User: The target is a bacterial DUF3842 family protein, or possibly one domain of it. Where does this 69-residue minibinder sit on it?
Target: MKIAVVDCQGGGIGKKIIEKLKENLSEKSIENSSIKIDIIALGTNSIATMEMLKAGATSGATGENAIKVMSQKVDIISGPIAICVPNSMLGEISSEIAFSIGTSDAKKILLPLNRCGLLVAGVKDCKIVELIDDLVDLIIKEIY
Starting binder: SSAEAEADARFERQFFRMSKRAKELEKAEGYGDIVLKVLDDGSLSADYAVDKNGNDVSIDPALLDDDDN

Modelled complex:
């Protein structure tokens, strides 16, 4: 099972996703699961990749081409929903990145964040911690 | 803790050193994007490269372990 976590800027969202996912996977390892889980950190820049690796990702790569290629080779793509929106994240999400993620056969399990220029219905008044818990629960259900 | 901060600083130094070397190899030797993996001891190693056609290519991890730079 390969899970790509895509992020940009400082990698903060990806870091939180990976930290929480690693916590829940540690709990599941008590159940003697034989499923191998690879968490692949994909940053648009080196800082984002580094922070996600520090958070517990198995491996990582940086850049538009790495994201385009690797997004076609994983089972799950996770991150902020903006990774599917061209020119989002102050332009760090190129049209090619968004296209590659959107057209991948991987399941997209995405964090719905309200940002300037992107409003997601249904998340008003939700705390980011609660959204990340929900997102990680979806990932865990997809694995097991 | 200061032990956690020291380990963090070592990881960051290794990451930037290896990332710089990976970019040099990509530019000079035509390697594609290099995938880094985290080893059991918490250190970094080269895992493989992904070439421009999307194929996984084996690389010698020692190519990124040059500490003399």
């Amino acid at each position: 099972m390969k899970i790509a976590v895509v992020d940009c800027q400082g990698g903060g969202i990806g870091k939180k996703i990976i930290e929480k996912l690693k916590e829940n996977l540690s709990e599941k390892s008590i159940e003697n699961s034989s499923i191998k889980i690879d968490i692949i950190a994909l940053g648009t820049n080196s800082i984002a990749t580094m922070e996600m690796l520090k958070a517990g990702a198995t491996s990582g790569a940086t850049g538009e081409n790495a994201i385009k290629v690797m997004s076609q080779k994983v089972d799950i793509i996770s991150g902020p929903i903006a990774i599917c929106v061209p020119n989002s994240m102050l332009g760090e999400i190129s049209s090619e990145i968004a296209f590659s993620i959107g057209t991948s056969d991987a399941k997209k399990i995405l964090l719905p964040l309200n940002r300037c220029g992107l409003l997601v219905a249904g998340v008003k008044d939700c705390k980011i911690v609660e959204l990340i818990d929900d997102l990680v629960d979806l990932i865990i259900k997809e694995i097991y | 803790s200061s032990a956690e901060a020291e380990a963090d600083a070592r990881f960051e130094r290794q990451f930037f050193r290896m990332s710089k070397r990976a970019k040099e190899l990509e530019k000079a030797e035509g390697y594609g994007d290099i995938v880094l993996k985290v080893l059991d001891d918490g250190s970094l190693s080269a895992d493989y490269a992904v070439d421009k056609n999307g194929n996984d290519v084996s690389i010698d991890p020692a190519l990124l372990d040059d500490d003399d730079n």

Expert: The site spans a target helix carrying Met50, Leu53 and Lys54, a strand around Gly60, and a second helical patch running from Asn65 toward Lys73. The binder lays its first helix against the Met50 helix and pairs its first strand with the target's. Every structure here is computed, and every effect comes from comparing modelled interfaces rather than from measurement.

User: What does changing the binder by F16Y/V50S do?

Expert: This candidate is predicted to be harmful. In the binder's first helix, Phe16 lies against target Ile47 and Met50, while Tyr16 keeps only Met50. In its second strand, Ser50 mostly gives up the hold that Val50 has on target Val69. Both changes add polarity at greasy contacts, so either could be responsible.

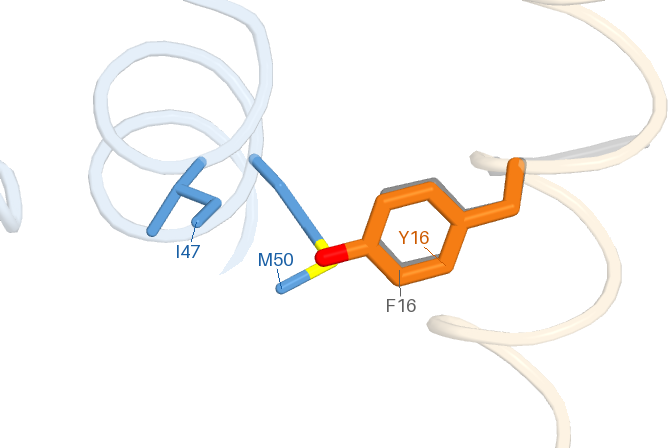
F16Y beside target Ile47 and Met50, with the old side chain gray, the new one orange and target residues blue. Each close-up shows one of several predicted models, with close polar atoms joined by dashes; a bond that most other predictions lack is treated as absent in the text.

User: And D8K/K23N?

Expert: The pair is also predicted to be harmful. Binder Asp8 forms a salt bridge with target Lys54, which a positive lysine cannot replace. Position 23 has no lasting target contact either way, making the lost bridge the likelier cause.

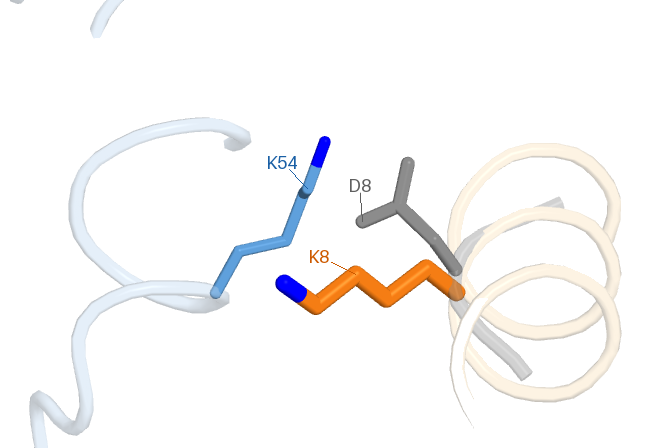
D8K near target Lys54.

User: How about S19V/D33F/L63E?

Expert: These changes are predicted to be helpful, and the candidate becomes the parent sequence. In the binder's first strand, Asp33 hydrogen-bonds to target Asn65 and the Ala66 backbone. Phe33 trades those bonds for broad contact with Ala61, Asn65, Ala66, Val69 and Met70, a largely nonpolar patch that plausibly suits a ring. Binder Val19 grazes target Ser46, Glu63 stays off the interface, and Val50 loses target Val69. No change is isolated, so the credit is shared.

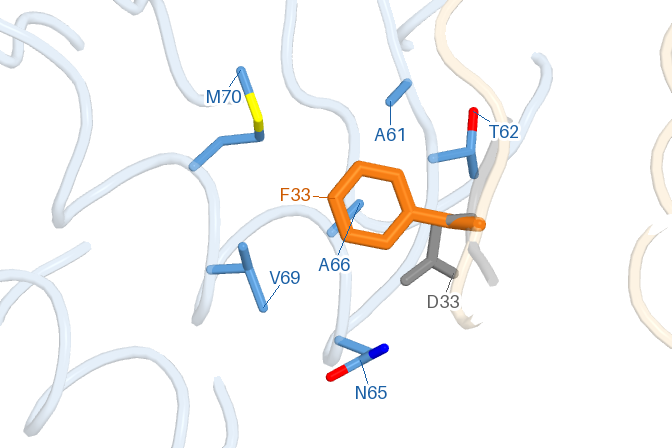
D33F among target Ala61, Asn65, Ala66, Val69 and Met70.

User: What about F33L/L36V/Y48F?

Expert: The prediction is harmful. Leu33 covers less of the patch, losing target Ala61 and Asn65. Val36 keeps the backbone hydrogen bond to target Gly60, and Phe48 rests more firmly on target Met70 than Tyr48 does. The smaller footprint at 33 may matter, though new contacts elsewhere blur the picture.

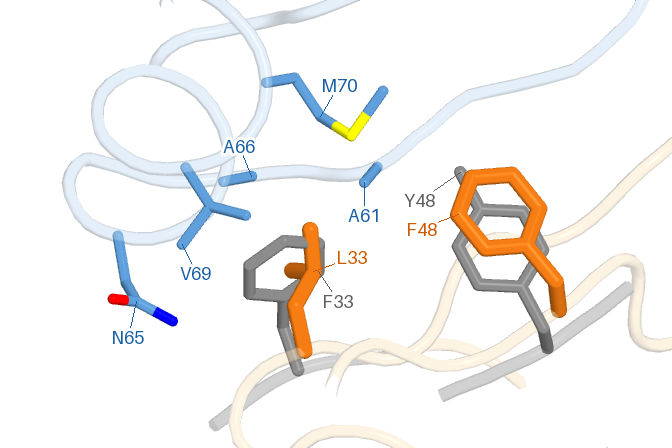
F33L and Y48F with target Ala61, Asn65, Ala66, Val69 and Met70.

User: Then F15L/V38I?

Expert: That is predicted to be very harmful. Binder Phe15 spans target Ser46, Thr49, Met50 and Leu53. Leu15 drops the first two and reaches toward Lys54, whose bridge with binder Asp8 disappears. Ile38 keeps the contacts of Val38, so the missing ring is the stronger suspect.

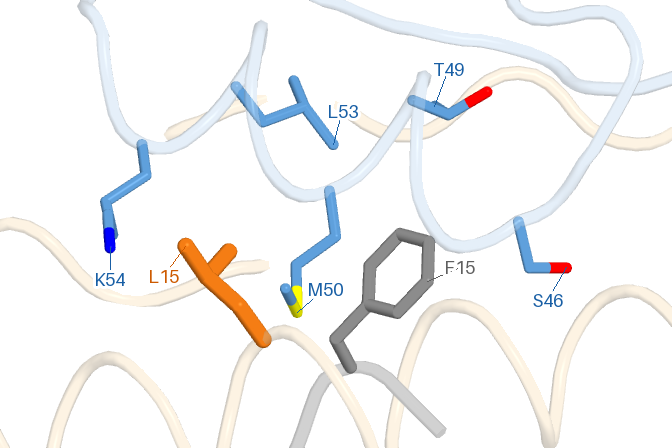
F15L against target Ser46, Thr49, Met50, Leu53 and Lys54.

User: How does S2D/A28E/F33A fare?

Expert: It is predicted to be harmless, with no clear gain, so the parent sequence stays. Binder positions 2 and 28 lie off the interface, and Ala33 retains only target Ala66. New contacts, from binder Lys23 to target Thr62 and binder Val35 to target Met70, may compensate. The ring at 33 is apparently not indispensable.

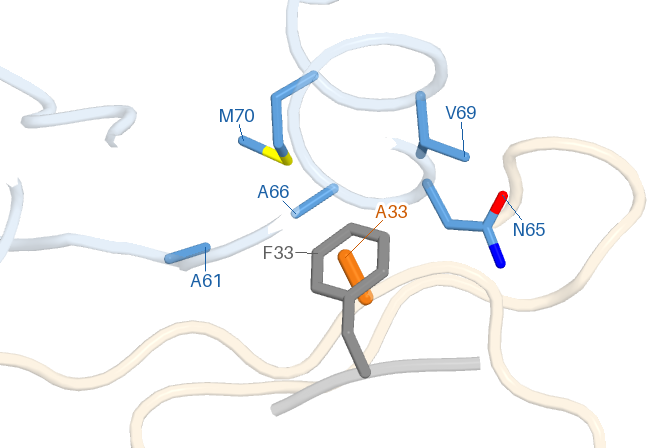
F33A facing target Ala61, Asn65, Ala66, Val69 and Met70.

User: And E24K/G32L?

Expert: This pair is predicted to be very helpful and becomes the new parent sequence. Binder Gly32 only brushes target Asn65, whereas Leu32 supplies a side chain that settles against it. That added surface is a plausible explanation, but Lys24, despite making no stable target contact, could contribute through charge or helix stability.

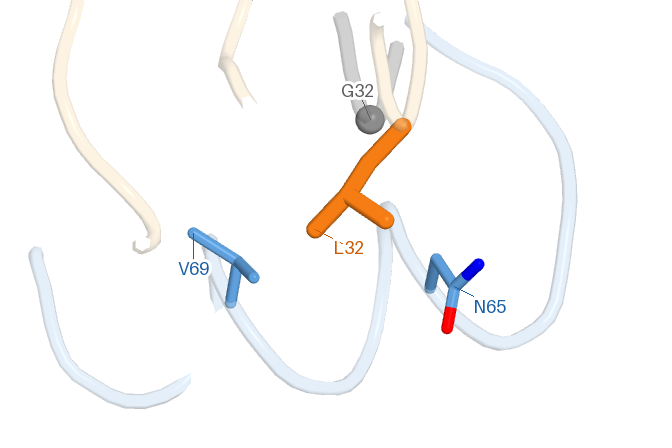
G32L beside target Asn65 and Val69.

User: What happens with L36E/V38P?

Expert: A very harmful effect is predicted. Binder Val38 hydrogen-bonds through its backbone to target Thr58. Proline, which has no amide hydrogen, loses that bond while still touching target Leu53. Glu36 keeps the bond to target Gly60, but replaces a nonpolar side chain with a charge. Both could weaken the strand pairing.

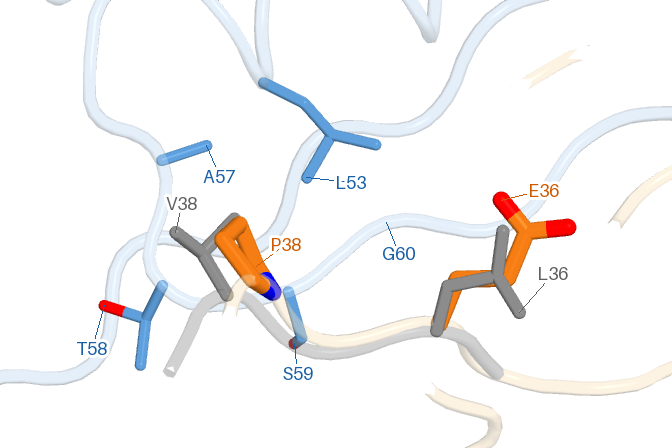
V38P and L36E along target Leu53, Thr58, Ser59 and Gly60.

User: What about L32I/Y48F?

Expert: The candidate is predicted to be harmless but no better, and is not carried forward. Ile32 meets target Asn65 as Leu32 does, and Phe48 again leans on target Met70. Position 32 seems to accept either aliphatic shape.

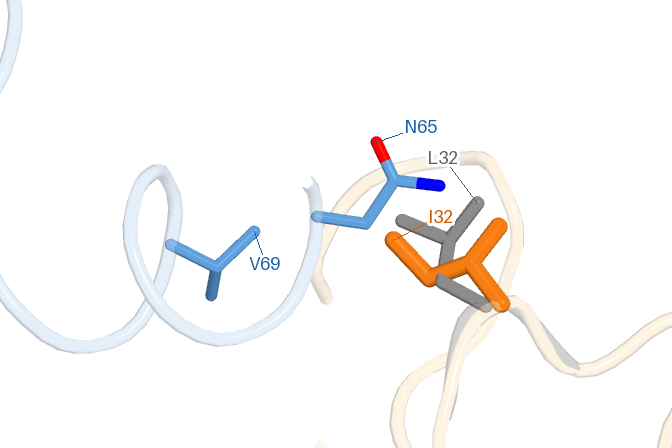
L32I beside target Asn65 and Val69.

User: And F11L/I34V?

Expert: Together they are predicted to be harmful. Binder Phe11 covers target Met50, Leu53 and Lys54, but Leu11 merely skims Lys54, and binder Asp8 loses its salt bridge there. Position 34 stays in faint contact with target Gly60 and Ala61, so the shorter reach at 11 is the likelier cause.

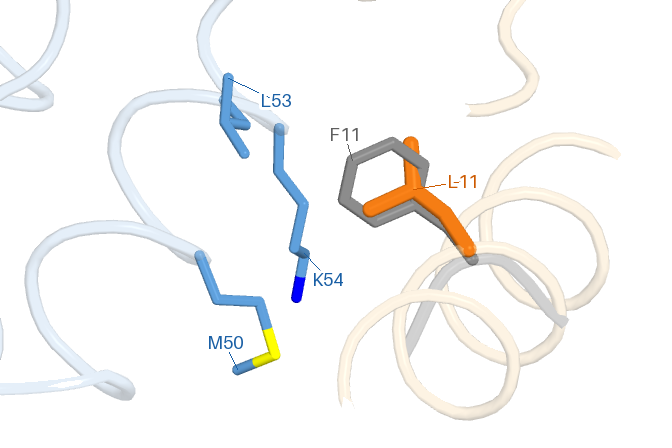
F11L near target Met50, Leu53 and Lys54.

User: How about F16Y/F33I/L36G?

Expert: These are predicted to be very harmful. The candidate cannot be placed reliably on the target, so its contacts are unknown. In the parent sequence, these positions meet target Met50, the Ala66 patch and Gly60. A flexible glycine might loosen the pairing strand, but that is conjecture.

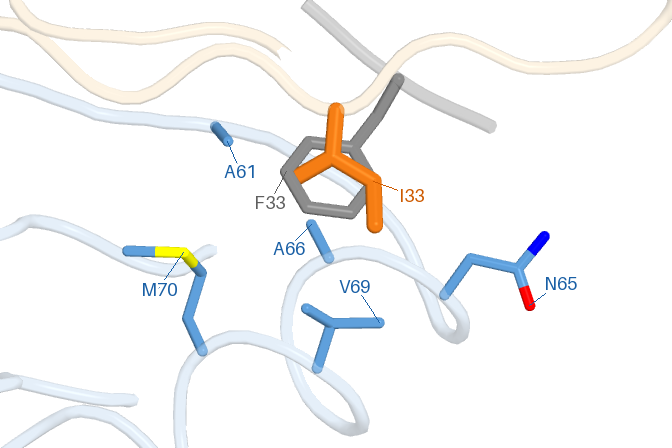
F33I, laid onto the parent sequence's pose, with target Ala61, Asn65, Ala66, Val69 and Met70.

User: And A3D/F33M/E63L?

Expert: The predicted effect is harmful. Met33 keeps target Ala66, Val69 and Met70 but loses Ala61 and Asn65, and binder Leu32 moves from Asn65 to Val69. Positions 3 and 63 remain clear of the target. Uncovering Asn65 may be the cost.

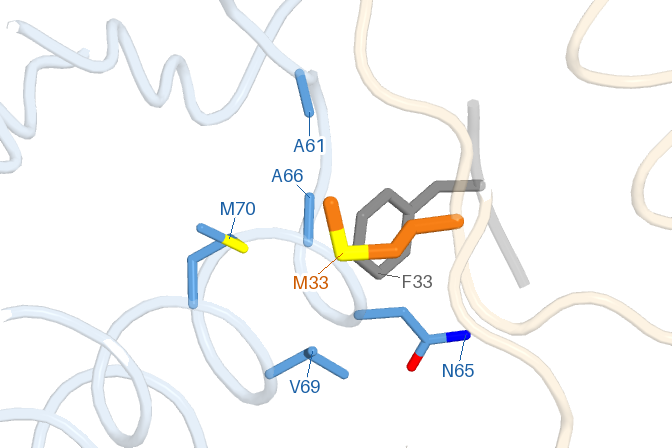
F33M among target Ala61, Asn65, Ala66, Val69 and Met70.

User: What does E12W/D56Q do?

Expert: It is predicted to be very harmful. Binder Glu12 bridges to target Lys54 and Asp56 to target Lys73, and both bridges vanish. Trp12 still touches target Met50 and removes a like-charge approach to target Glu51, but that apparently does not repay the loss.

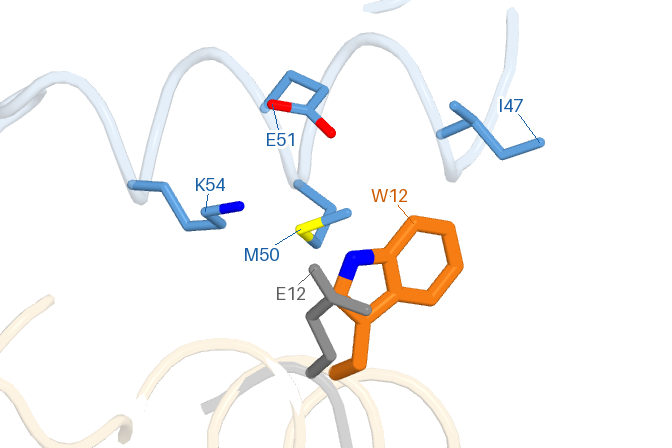
E12W near target Ile47, Met50, Glu51 and Lys54.

User: Then F11V/F15K?

Expert: Very harmful is the prediction here too. Val11 no longer reaches the target, and Lys15 keeps only target Met50. Binder Asp8 loses its bridge and Glu12 its contact with Met50, suggesting that the rings help seat the whole helix.

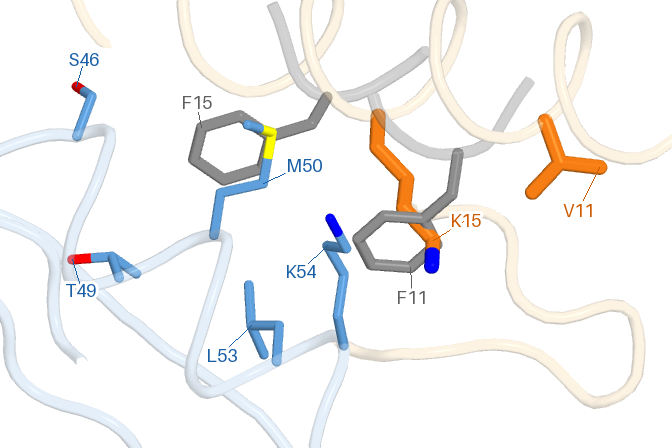
F15K and F11V facing target Ser46, Thr49, Met50, Leu53 and Lys54.

User: And F16L/F33E/L36R?

Expert: This set is predicted to be very harmful, and no dependable bound arrangement emerges. It removes the ring next to target Met50 and puts charges into the binder's pairing strand. Glu33 would face a mostly nonpolar patch, but without contacts the cause stays uncertain.

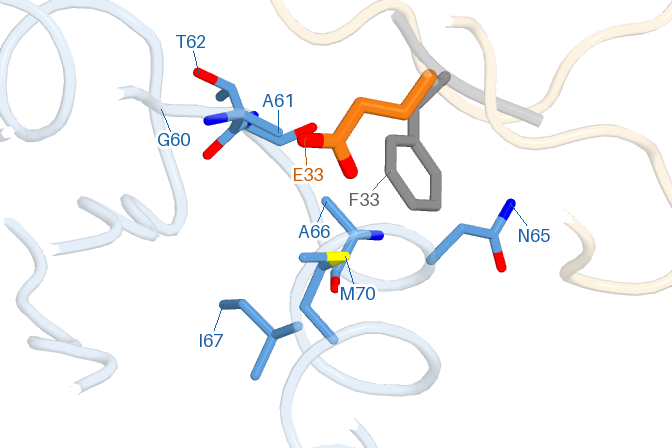
F33E, laid onto the parent sequence's pose, with target Ala61, Asn65, Ala66 and Met70.

User: How does D8E/F33Y/K37N fare?

Expert: The combination is predicted to be very harmful. Yet Glu8 keeps the bridge to target Lys54, Tyr33 touches the same residues as Phe33, and Asn37 grazes target Thr58 and Ser59 as Lys37 does. The contacts do not explain the drop.

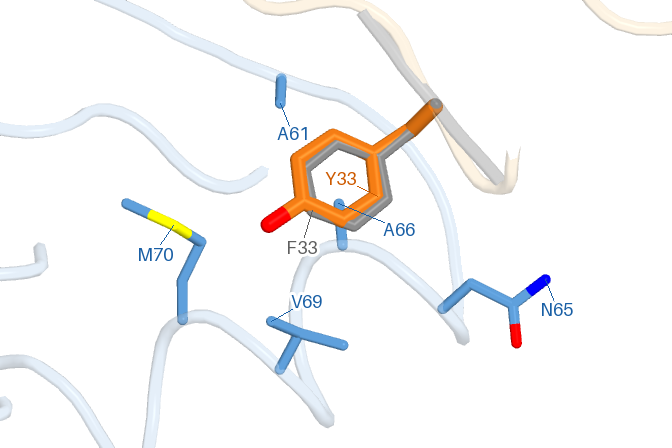
F33Y among target Ala61, Asn65, Ala66, Val69 and Met70.

User: What about F15Y/L32G/F33Y?

Expert: This candidate is predicted to be harmful. Tyr15 gains a hydrogen bond to the backbone of target Ser46 but loses Thr49, Gly32 largely releases target Asn65, and Tyr33 preserves the ring's contacts. The result fits a useful role for Leu32 without isolating it.

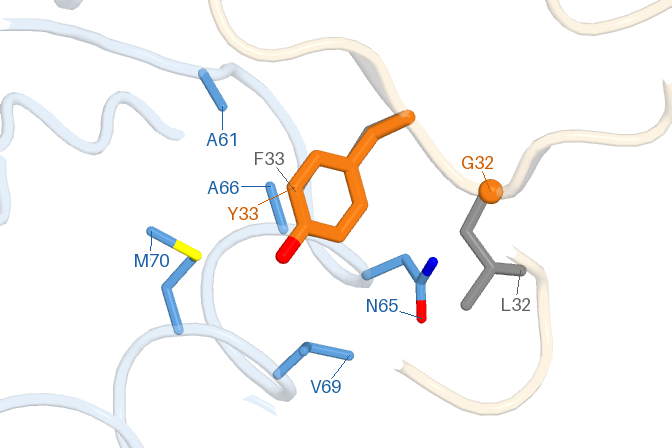
F33Y and L32G with target Ala61, Asn65, Ala66, Val69 and Met70.

User: Which design comes out best overall?

Expert: The one carrying S19V/E24K/G32L/D33F/L63E. It is predicted to be far better than the start, with a confidently modelled interface.
Final binder: SSAEAEADARFERQFFRMVKRAKKLEKAEGYLFIVLKVLDDGSLSADYAVDKNGNDVSIDPAELDDDDN

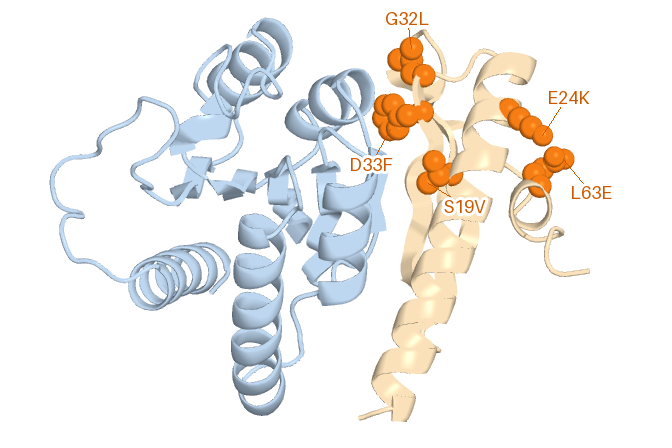
The whole final complex, with the target pale blue, the binder pale orange and side chains that differ from the start as orange spheres.

User: So what does this target want from a binder?

Expert: The predictions favor phenylalanines at binder positions 11 and 15, covering target Met50 and Leu53, with Phe16 alongside. They favor acidic side chains at 8 and 12 for target Lys54, and at 56 for target Lys73. Binder Leu36 and Val38 supply backbone pairing to target Gly60 and Thr58. Beside target Asn65, position 32 does well with leucine or isoleucine. Phenylalanine at 33 suits the patch around target Ala66, although one alanine candidate holds level.

The predictions argue against shrinking the rings at 11 and 15, removing the salt bridges, or putting proline at 38 and glycine or charge at 36. Candidates with tyrosine in place of an interface phenylalanine also fall behind. Since the changes all come in groups, these preferences are inferences about individual positions.